The target is a putative 3-methyladenine DNA glycosylase from Actinomycetota.

Target sequence: MPPTVNAWAEGDPLEVAPRLLGAVLTHGGVSVRLTEVEAYAGPDDPGSHAFRGRTPRNEVMFGPPGRLYVYFVYGMHHCANLVTGPEGEPGAVLLRAGEVVGGLDTARVRRPGSTDRDLARGPARLCRALGIDLAANATAPDLTAGEPPREVSTGPRVGLRHAAERPWRFWSTGDPTVSTYRPAAPRRPAGR

Starting minibinder sequence: MTEKEIIEKAEKYIERAKKGFEFMPPMLSLLIELYEDYKAGNRSKKNINELEEIVKKFDAKYGE

Folding the sequences together gives this model.
């Protein structure tokens, strides 16, 4: 019997993140099978919203695991994270991409002009397709276990260089709904 | 900004990211998504306006 997704979220974000691949998130009449996620380890992680501590914006990260942390980026779009770890520790997993597996007509209306492949192919696209906005912040999502991918790839998180040794982006190898970001090669000593 | 200028700037920042330049992750992700929608044929006023807005934020924070 598969565990509930909320029970999974009580763990370390690095352990929770790859287990979310294949899980199905349902919101606003649309279901998305997750194919790409990123882990954020909280206060020791320079890439985390919690690196400089607790703020009103990021308070959800310190609350009960298994809730969404949703934020509005640059006045335009939302990003959604699943809060992990024990309450009080601000681990989270960014939901970056997936395949729309239910409610395609609704997703197409929300993402006009998109191909089906691209509907949820990126964190802002994913929220748009699902209809996730700030009303979902701090709520427990409808997230159910699904078929895990046959193979998981890992690599650096999008836009982070000093965390290149932290391969905390996880995706379903070969899945066409994984975002197209091609991270820079890790920095190498002179003479490579 | 003209549409041509917006696209050229988006491409410049995406290329800098590929070369290892660090950007705020949600900023970079959004730039890439809007740019990819544009390249896939979404030339709507809404998409162009949002792409221009994100490019302006890149210029303000990382521009020279």
């Amino acid at each position: 019997m598969p565990p509930t997704v909320n029970a999974w979220a009580e763990g370390d974000p690095l352990e929770v993140a790859p287990r979310l691949l294949g899980a199905v998130l349902t919101h606003g009449g649309v279901s998305v099978r997750l194919t790409e996620v990123e882990a954020y380890a909280g206060p020791d992680d320079p890439g985390s919203h919690a690196f400089r501590g607790r703020t009103p914006r990021n308070e959800v990260m310190f609350g009960p695991p298994g809730r969404l942390y949703v934020y509005f980026v640059y006045g335009m779009h939302h990003c959604a994270n699943l809060v992990t770890g024990p309450e009080g520790e601000p681990g989270a997993v960014l939901l970056r991409a997936g395949e729309v597996v239910g409610g395609l007509d609704t997703a197409r209306v929300r993402r006009p002009g998109s191909t089906d492949r691209d509907l949820a192919r990126g964190p802002a696209r994913l929220c748009r397709a699902l209809g996730i906005d700030l009303a979902a912040n701090a709520t427990a999502p409808d997230l159910t276990a699904g078929e895990p991918p046959r193979e998981v790839s890992t690599g650096p998180r999008v836009g982070l260089r000093h965390a290149a040794e932290r391969p905390w982006r996880f995706w379903s190898t070969g899945d066409p709904t994984v975002s197209t970001y091609r991270p820079a090669a890790p920095r190498r000593p002179a003479g490579r | 900004m003209t549409e041509k200028e917006i696209i050229e700037k988006a491409e410049k920042y995406i290329e800098r990211a590929k070369k290892g330049f660090e950007f705020m992750p949600p900023m970079l992700s959004l730039l890439i998504e809007l740019y990819e929608d544009y390249k896939a044929g979404n030339r709507s006023k809404k998409n162009i306006n949002e792409l221009e807005e994100i490019v302006k934020k890149f210029d303000a924070k990382y521009g020279e």

All structures and binding outcomes here come from computed models of the complex, and none is measured.

## Trial 1: M24E, M27I

Binder Met24, in a loop, grazes target Tyr74, while Met27 in helix 2 rests against it. Versus the starting design, M24E with M27I is predicted to bind better, and becomes the template for further mutations. Ile27 keeps the ring contact, Glu24 has no steady partner, and binder Ala17 gains a backbone hydrogen bond to target Tyr181. Neither mutation clearly explains the gain.

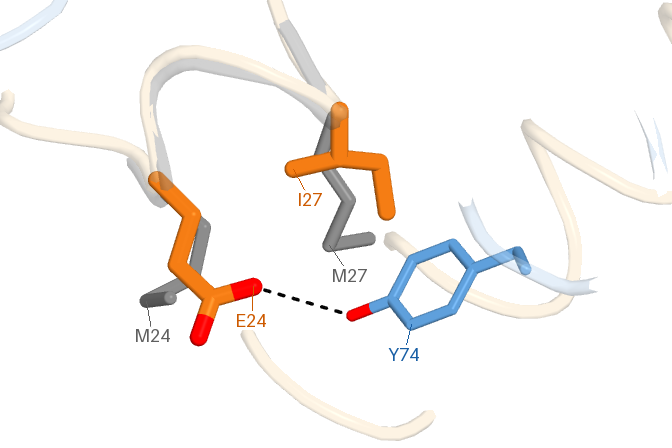
M27I and M24E beside target Tyr74, with old side chains gray, new ones orange and target residues blue. These views use one predicted model apiece and draw its polar contacts as dashes; the discussion ignores those that don't recur across predictions.

## Trial 2: E36V, K61I

Binder Glu36 in helix 2 lightly contacts target Arg125 and Thr180, and Lys61 in helix 3 brushes Tyr74. The computed binding call for E36V with K61I is a large loss. No reliable pose emerges, but valine may be a poor match for those polar neighbors.

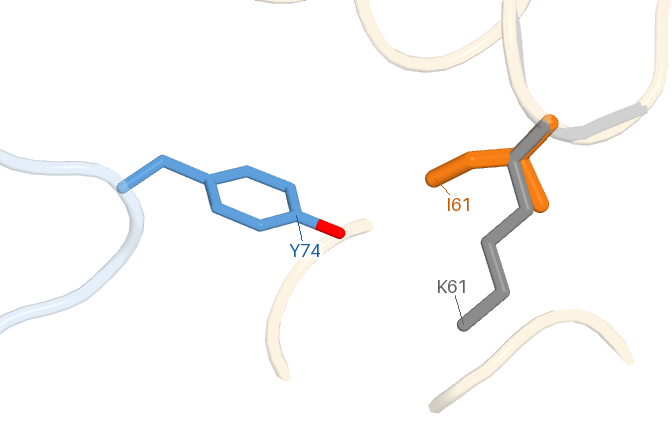
K61I near target Tyr74, overlaid on the template's pose.

## Trial 3: P25G, I27M

In binder helix 2, Pro25 lies against target Leu160 and Ile27 against Tyr74. Predicted affinity after P25G and I27M: improved, making this the template. The restored Met27 still meets target Tyr74, while Gly25 only skims Vald158's side of the site. The contacts offer no clear explanation, though glycine may let the start of the helix settle more comfortably.

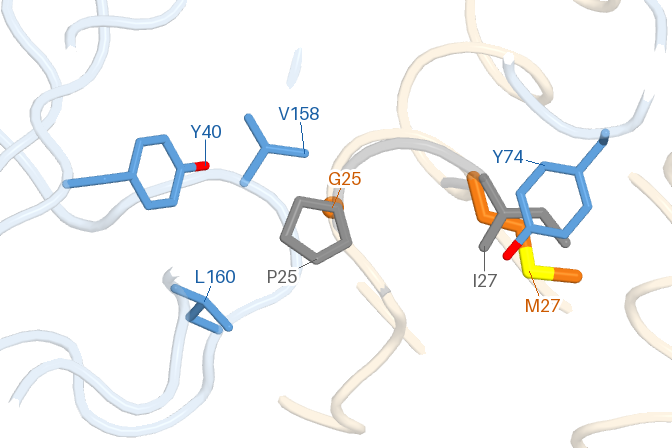
P25G and I27M with target Tyr40, Tyr74, Val158 and Leu160.

## Trial 4: A17G, E24K, L28F, E50N

Binder Ala17 grazes target Tyr181, Glu24 now hydrogen-bonds to Tyr74, Leu28 contacts Val158, and Glu50 touches Met76 and bonds to His77. The variant's modelled affinity probably sinks far below the template's. Binder Phe28 shifts to target Tyr181, and both hydrogen bonds disappear. Removing two acids while adding a lysine may also suit this arginine-rich site poorly.

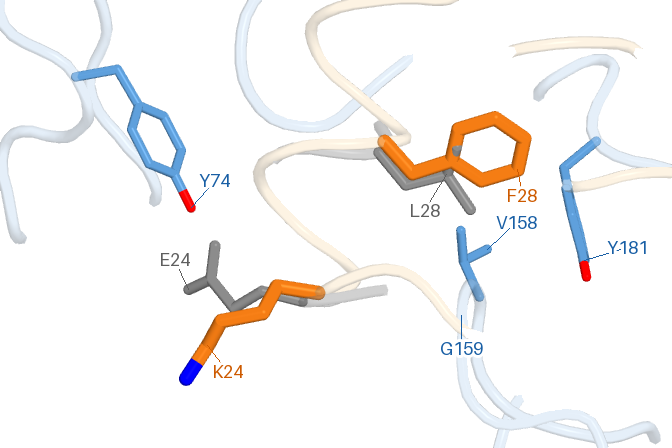
L28F and E24K with target Tyr74, Val158, Gly159 and Tyr181.

## Trial 5: E22Q, D37Y

Binder loop residue Glu22 lies along target Leu160 and Arg161, bonding to the latter's backbone, while Asp37 in helix 2 forms salt bridges with Arg111 and Arg125. Basically, E22Q with D37Y pushes predicted binding sharply downward. The binder cannot be placed with confidence, plausibly because tyrosine cannot replace the charge pairing with those arginines.

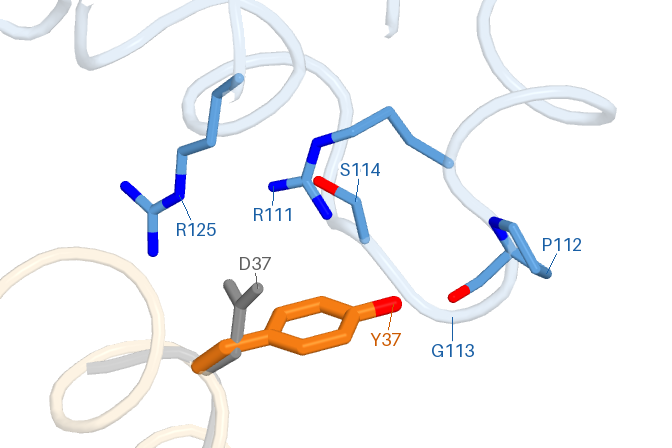
D37Y near target Arg111 and Arg125, overlaid on the template's pose.

## Trial 6: L30V, E50Q

Binder Leu30 in helix 2 and Glu50 in helix 3 both contact target Met76 and His77. In predicted binding, the variant underperforms the template. Val30 reaches only target His77, and Gln50 keeps Met76 but loses the histidine hydrogen bond. Together they probably leave this patch less well covered.

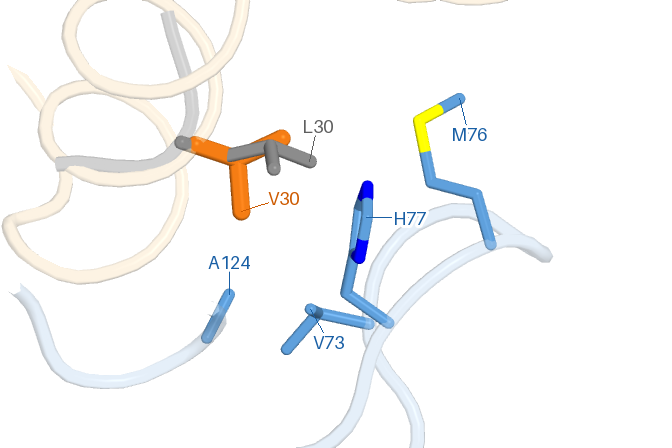
L30V with target Val73, Met76, His77 and Ala124.

## Trial 7: E22Y, E36Q

Binder Glu22 bonds to the backbone of target Arg161, while Glu36 now pairs with Arg125 and hydrogen-bonds to Thr180. Versus the template, E22Y with E36Q is predicted to bind far worse. Both new residues retain packing but lose these polar links, and the backbone bond to target Gly159 moves from binder Phe23 to Gly25, suggesting a displaced loop.

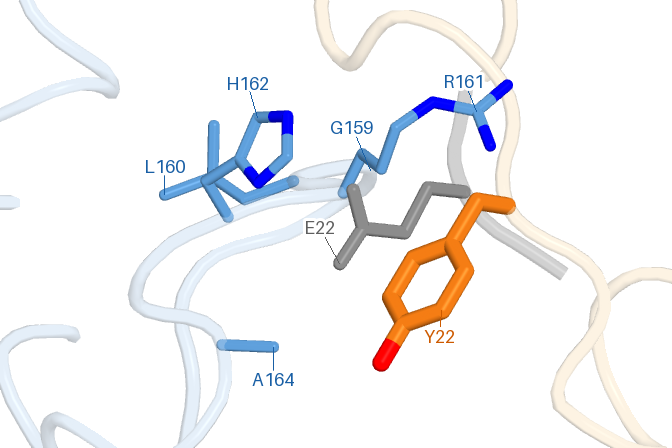
E22Y with target Gly159, Leu160, Arg161 and His162.

## Trial 8: K18V, E36Q

Binder Lys18 in helix 1 skims target Arg182, Pro183 and Ala184, and Glu36 engages Arg125 and Thr180. The computed binding call for K18V with E36Q is essentially no change, so the template stays. Val18 makes no lasting contact, and Gln36 bonds to target Thr180 without a salt bridge. That bridge seems dispensable, which points to E22Y as the likelier problem in trial 7.

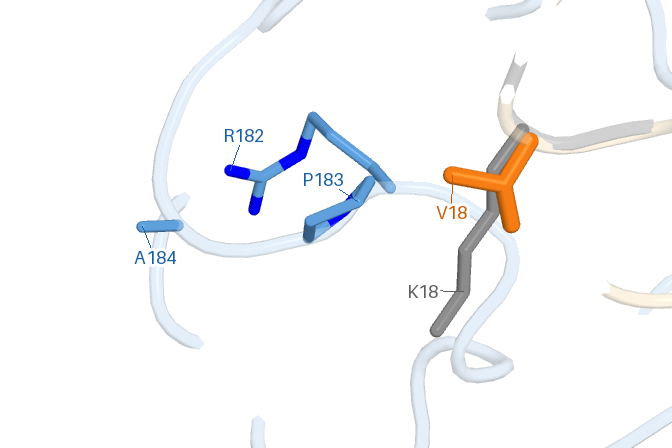
K18V with target Arg182, Pro183 and Ala184.

## Trial 9: E24I, L30F, E36D, E50D

Binder Glu24 bonds to target Tyr74, Leu30 and Glu50 cover Met76 and His77, and Glu36 holds Arg125 and Thr180. Expected affinity after these mutations: about unchanged, and none is kept. Ile24 leans on target Tyr74, Phe30 additionally reaches Ala124, Asp36 keeps only Thr180, and Asp50 only Met76. Added nonpolar contact may offset the lost polar links.

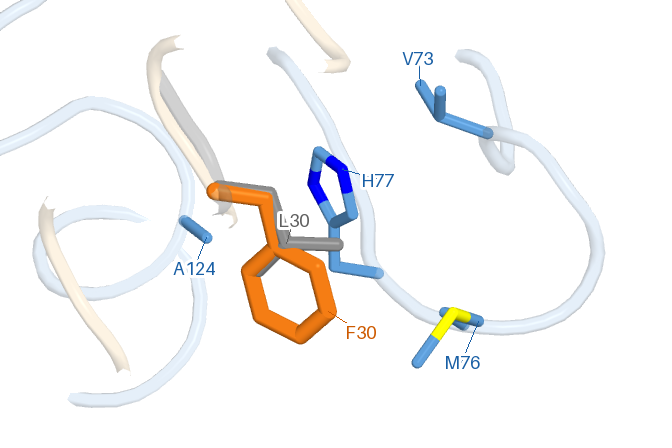
L30F with target Val73, Met76, His77 and Ala124.

## Trial 10: E33N, E36Q

Binder Glu33 in helix 2 nestles against target Gly122 and hydrogen-bonds to the backbone of Ala124 and Arg125, while Glu36 contacts Arg125 and Thr180. The variant's modelled affinity probably sinks far below the template's, with no dependable pose. Since E36Q is tolerated in trial 8, suspicion falls on E33N. Glutamate suits the exposed amides at the start of a target helix, whereas asparagine is shorter and uncharged.

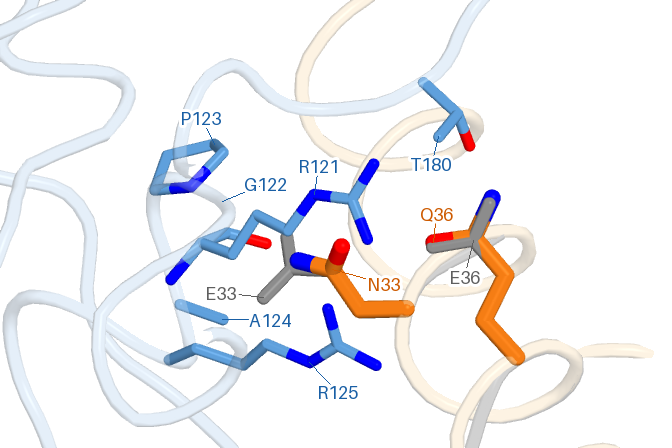
E33N and E36Q near target Gly122, Ala124, Arg125 and Thr180, overlaid on the template's pose.

## Trial 11: K18R, E24R, L34H, K57A

Binder Lys18 brushes target Arg182 through Ala184, Leu34 grazes His77, and Glu24 and Lys57 both meet Tyr74. Basically, this set pushes predicted binding downward. Arg18 bonds to the target backbone, His34 bonds to target His77, and Ala57 still touches Tyr74. However, binder Arg24 loses the tyrosine bond and approaches the target's Arg57, so repulsion may outweigh the additions.

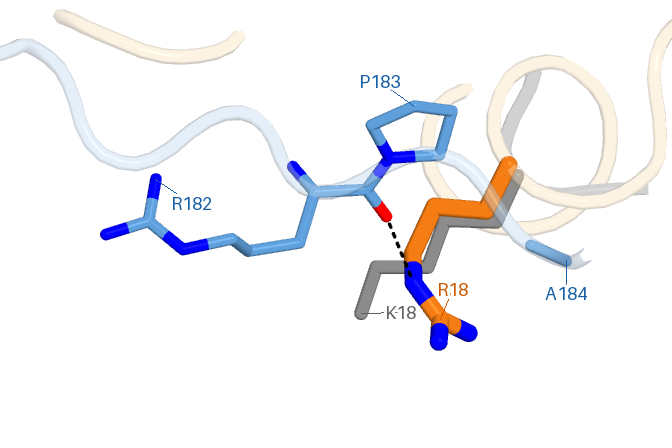
K18R with target Arg182, Pro183 and Ala184.

## Trial 12: K18E, F21E, S29N, E53K

Binder Lys18 lies loosely by target Arg182 through Ala184, and Phe21 has no steady partner. Binder Ser29 bonds to target Arg96 and touches Pro123, while Glu53 rests on Met76. The variant's computed binding falls short of the template's. Asn29 and Lys53 keep their partners, and Glu18 gains a backbone bond to target Ala184, so the contacts leave the loss unexplained.

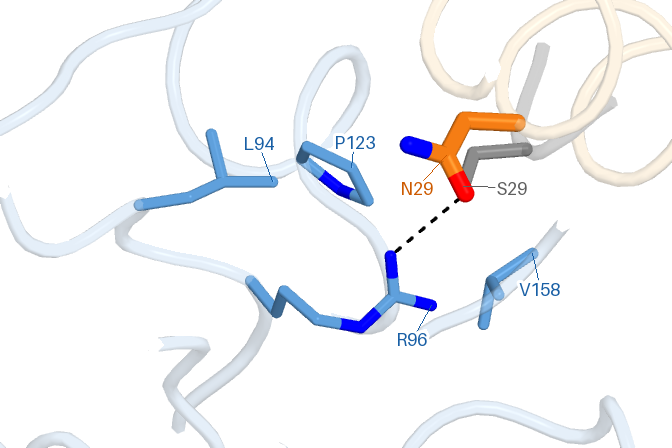
S29N with target Leu94, Arg96, Pro123 and Val158.

## Trial 13: K18R, P26M, E53K, K57M

Binder Lys18 skims target Arg182 through Ala184, and Pro26 in helix 2 touches Tyr71. In binder helix 3, Glu53 meets target Met76 and Lys57 meets Tyr74. Versus the template, this set is predicted to bind better, and all four mutations carry forward.

Met26 reaches target Val73, Cys79, Leu94 and Pro123, a nonpolar pocket that should suit a long, flexible side chain. Arg18 and Lys53 bond to the target backbone at Ala184 and Tyr74, respectively, and Met57 stays against Tyr74. Pocket filling is a plausible reason for the gain, but no mutation is tested alone.

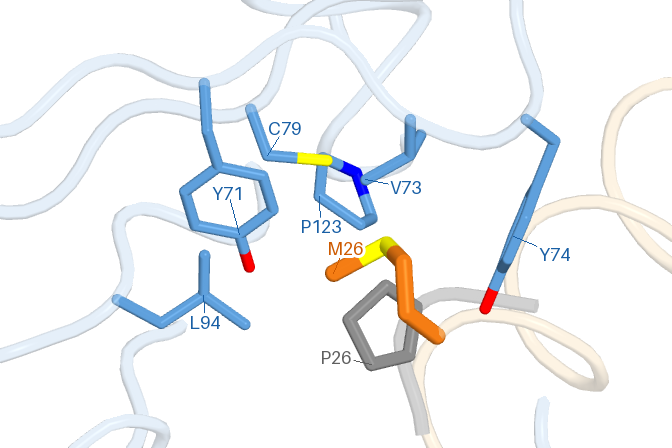
P26M with target Tyr71, Val73, Tyr74, Cys79, Leu94 and Pro123.

## Trial 14: L28Q, E33A

Binder Leu28 sits against target Val158 and Tyr181, and Glu33 caps the helix at Ala124 and Arg125. The computed binding call for L28Q with E33A is a large loss. Gln28 keeps target Val158 and bonds to the Tyr181 backbone, while Ala33 holds only Arg125. Losing the glutamate cap probably matters, although binder Phe23 also loses its backbone bond to target Gly159.

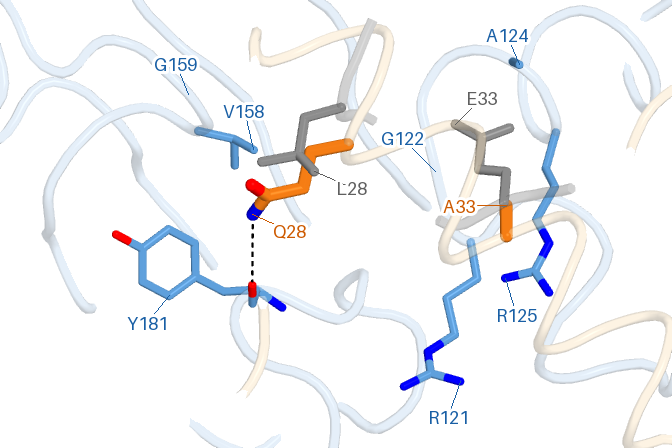
E33A and L28Q with target Gly122, Ala124, Arg125, Val158 and Tyr181.

## Trial 15: E24Q, L30G

Binder Glu24 bonds to target Tyr74, and Leu30 now contacts Tyr74 and His77. Predicted affinity after E24Q and L30G: greatly reduced. Gln24 preserves its bond, but Gly30 scarcely reaches target His77, and binder Met26 loses target Val73 and Leu94. Glycine probably leaves a gap and loosens helix 2.

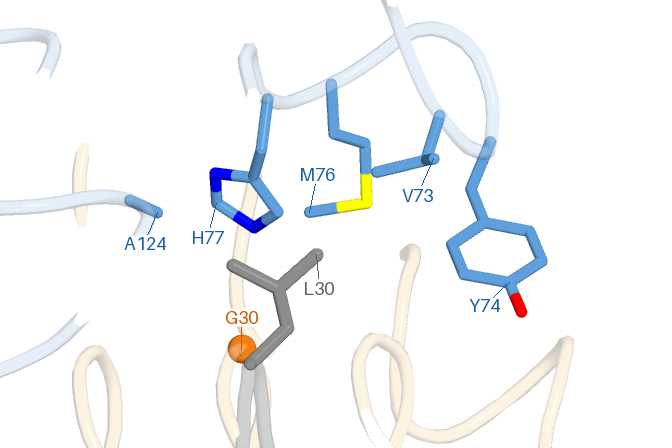
L30G with target Val73, Tyr74, Met76 and His77.

## Trial 16: M26I, L30S

Binder Met26 occupies the pocket around target Cys79 and Leu94, with Leu30 against Tyr74 and His77. The variant's modelled affinity probably stays level with that of the template, which is retained. Ile26 contacts target Tyr74, Cys79 and Leu94. Ser30 touches target Tyr74 and bonds to His77 as binder Glu50 lets go of it, suggesting that a polar contact can compensate for lost bulk.

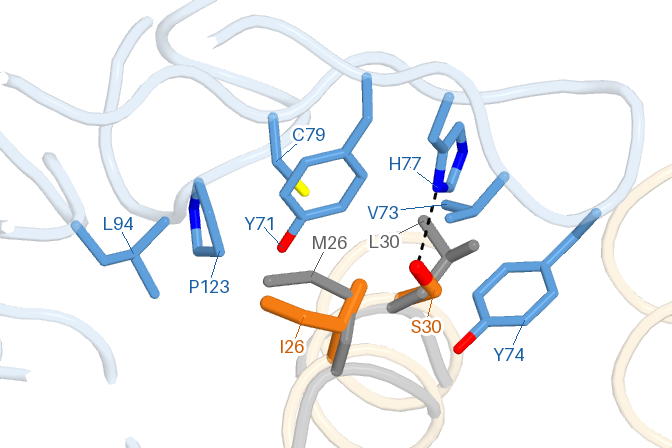
M26I and L30S with target Tyr74, His77, Cys79 and Leu94.

## Trial 17: L28V, S29Y, E36Q, I54F

Binder Leu28 contacts target Val158 and Tyr181, Ser29 meets Arg96 and Pro123, Glu36 engages Arg125 and Thr180, and Ile54 touches Tyr74. Basically, these mutations push expected binding steeply downward. No trustworthy pose remains. Tyrosine may overcrowd the serine's site, though the other mutations could contribute.

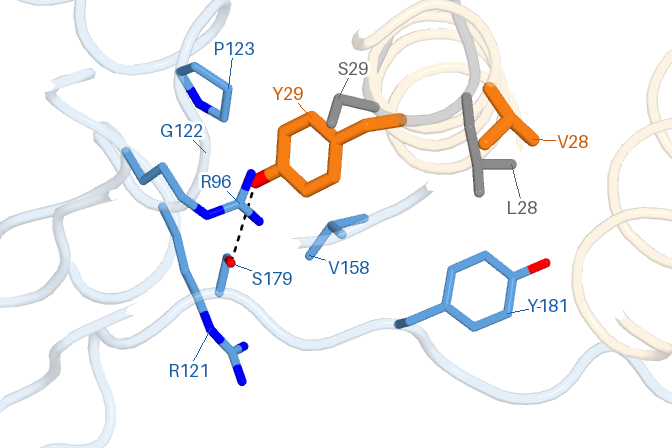
S29Y and L28V with target Arg96, Pro123, Val158 and Tyr181.

## Trial 18: E33L, E50V, I54V, M57W

Binder Glu33 bonds to target Ala124 and Arg125, Glu50 contacts Met76 and His77, and Ile54 and Met57 lean on Tyr74. In predicted binding, the variant underperforms the template by a wide margin. Its placement is uncertain, but leucine cannot accept the capping hydrogen bonds, consistent with the other losses involving binder position 33.

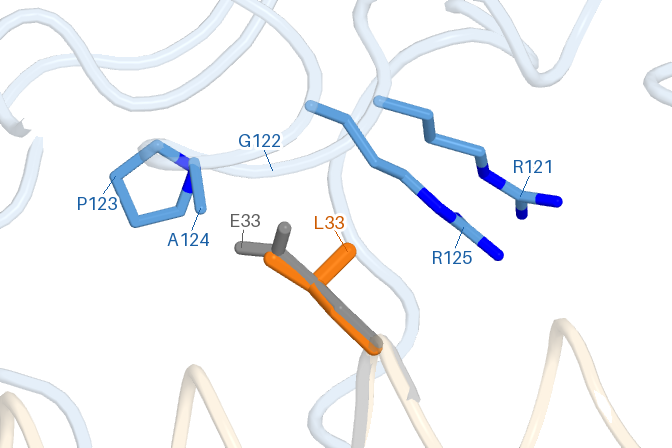
E33L near target Gly122, Ala124 and Arg125, overlaid on the template's pose.

## What the predictions favor

The best design comes from trial 13 and is predicted to bind far better than the start. It carries K18R, M24E, P25G, P26M, E53K and K57M.

Final sequence: MTEKEIIEKAEKYIERARKGFEFEGMMLSLLIELYEDYKAGNRSKKNINELEKIVKMFDAKYGE

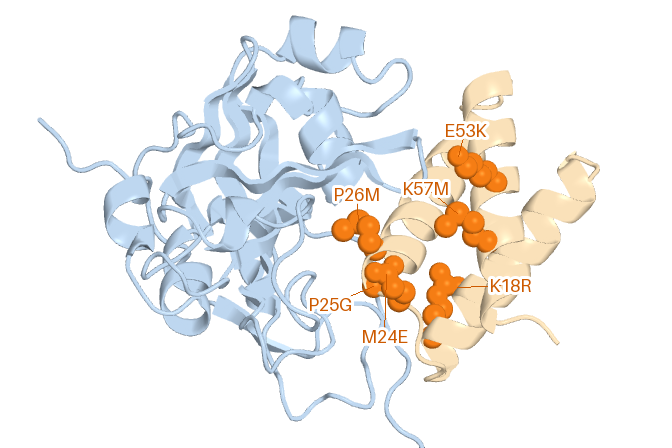
The final complex, with the target pale blue, the binder pale orange and side chains that differ from the start as orange spheres.

Binder helix 2 carries most of this confidently modelled interface. The predictions favor Glu33 against the target backbone at Ala124 and Arg125, and Asp37 beside target Arg111 and Arg125. Binder position 36 accepts glutamate, aspartate or glutamine bonding to target Thr180. Earlier in the helix, the models favor methionine or isoleucine at 26 for the nonpolar pocket, leucine at 28, a small serine at 29, and a side chain at 30 that engages target His77, such as leucine, phenylalanine or serine.

Around that core, they favor binder Glu22 and the Phe23 backbone along target Gly159 through His162, with nonpolar binder residues at 27, 54 and 57 around target Tyr74. Because the mutations come in groups, individual preferences remain inferences. In the binder, the predictions argue against replacing Glu33, or placing a positive charge at 24, glycine at 30, valine at 30 or 36, or tyrosine at 22, 29 or 37.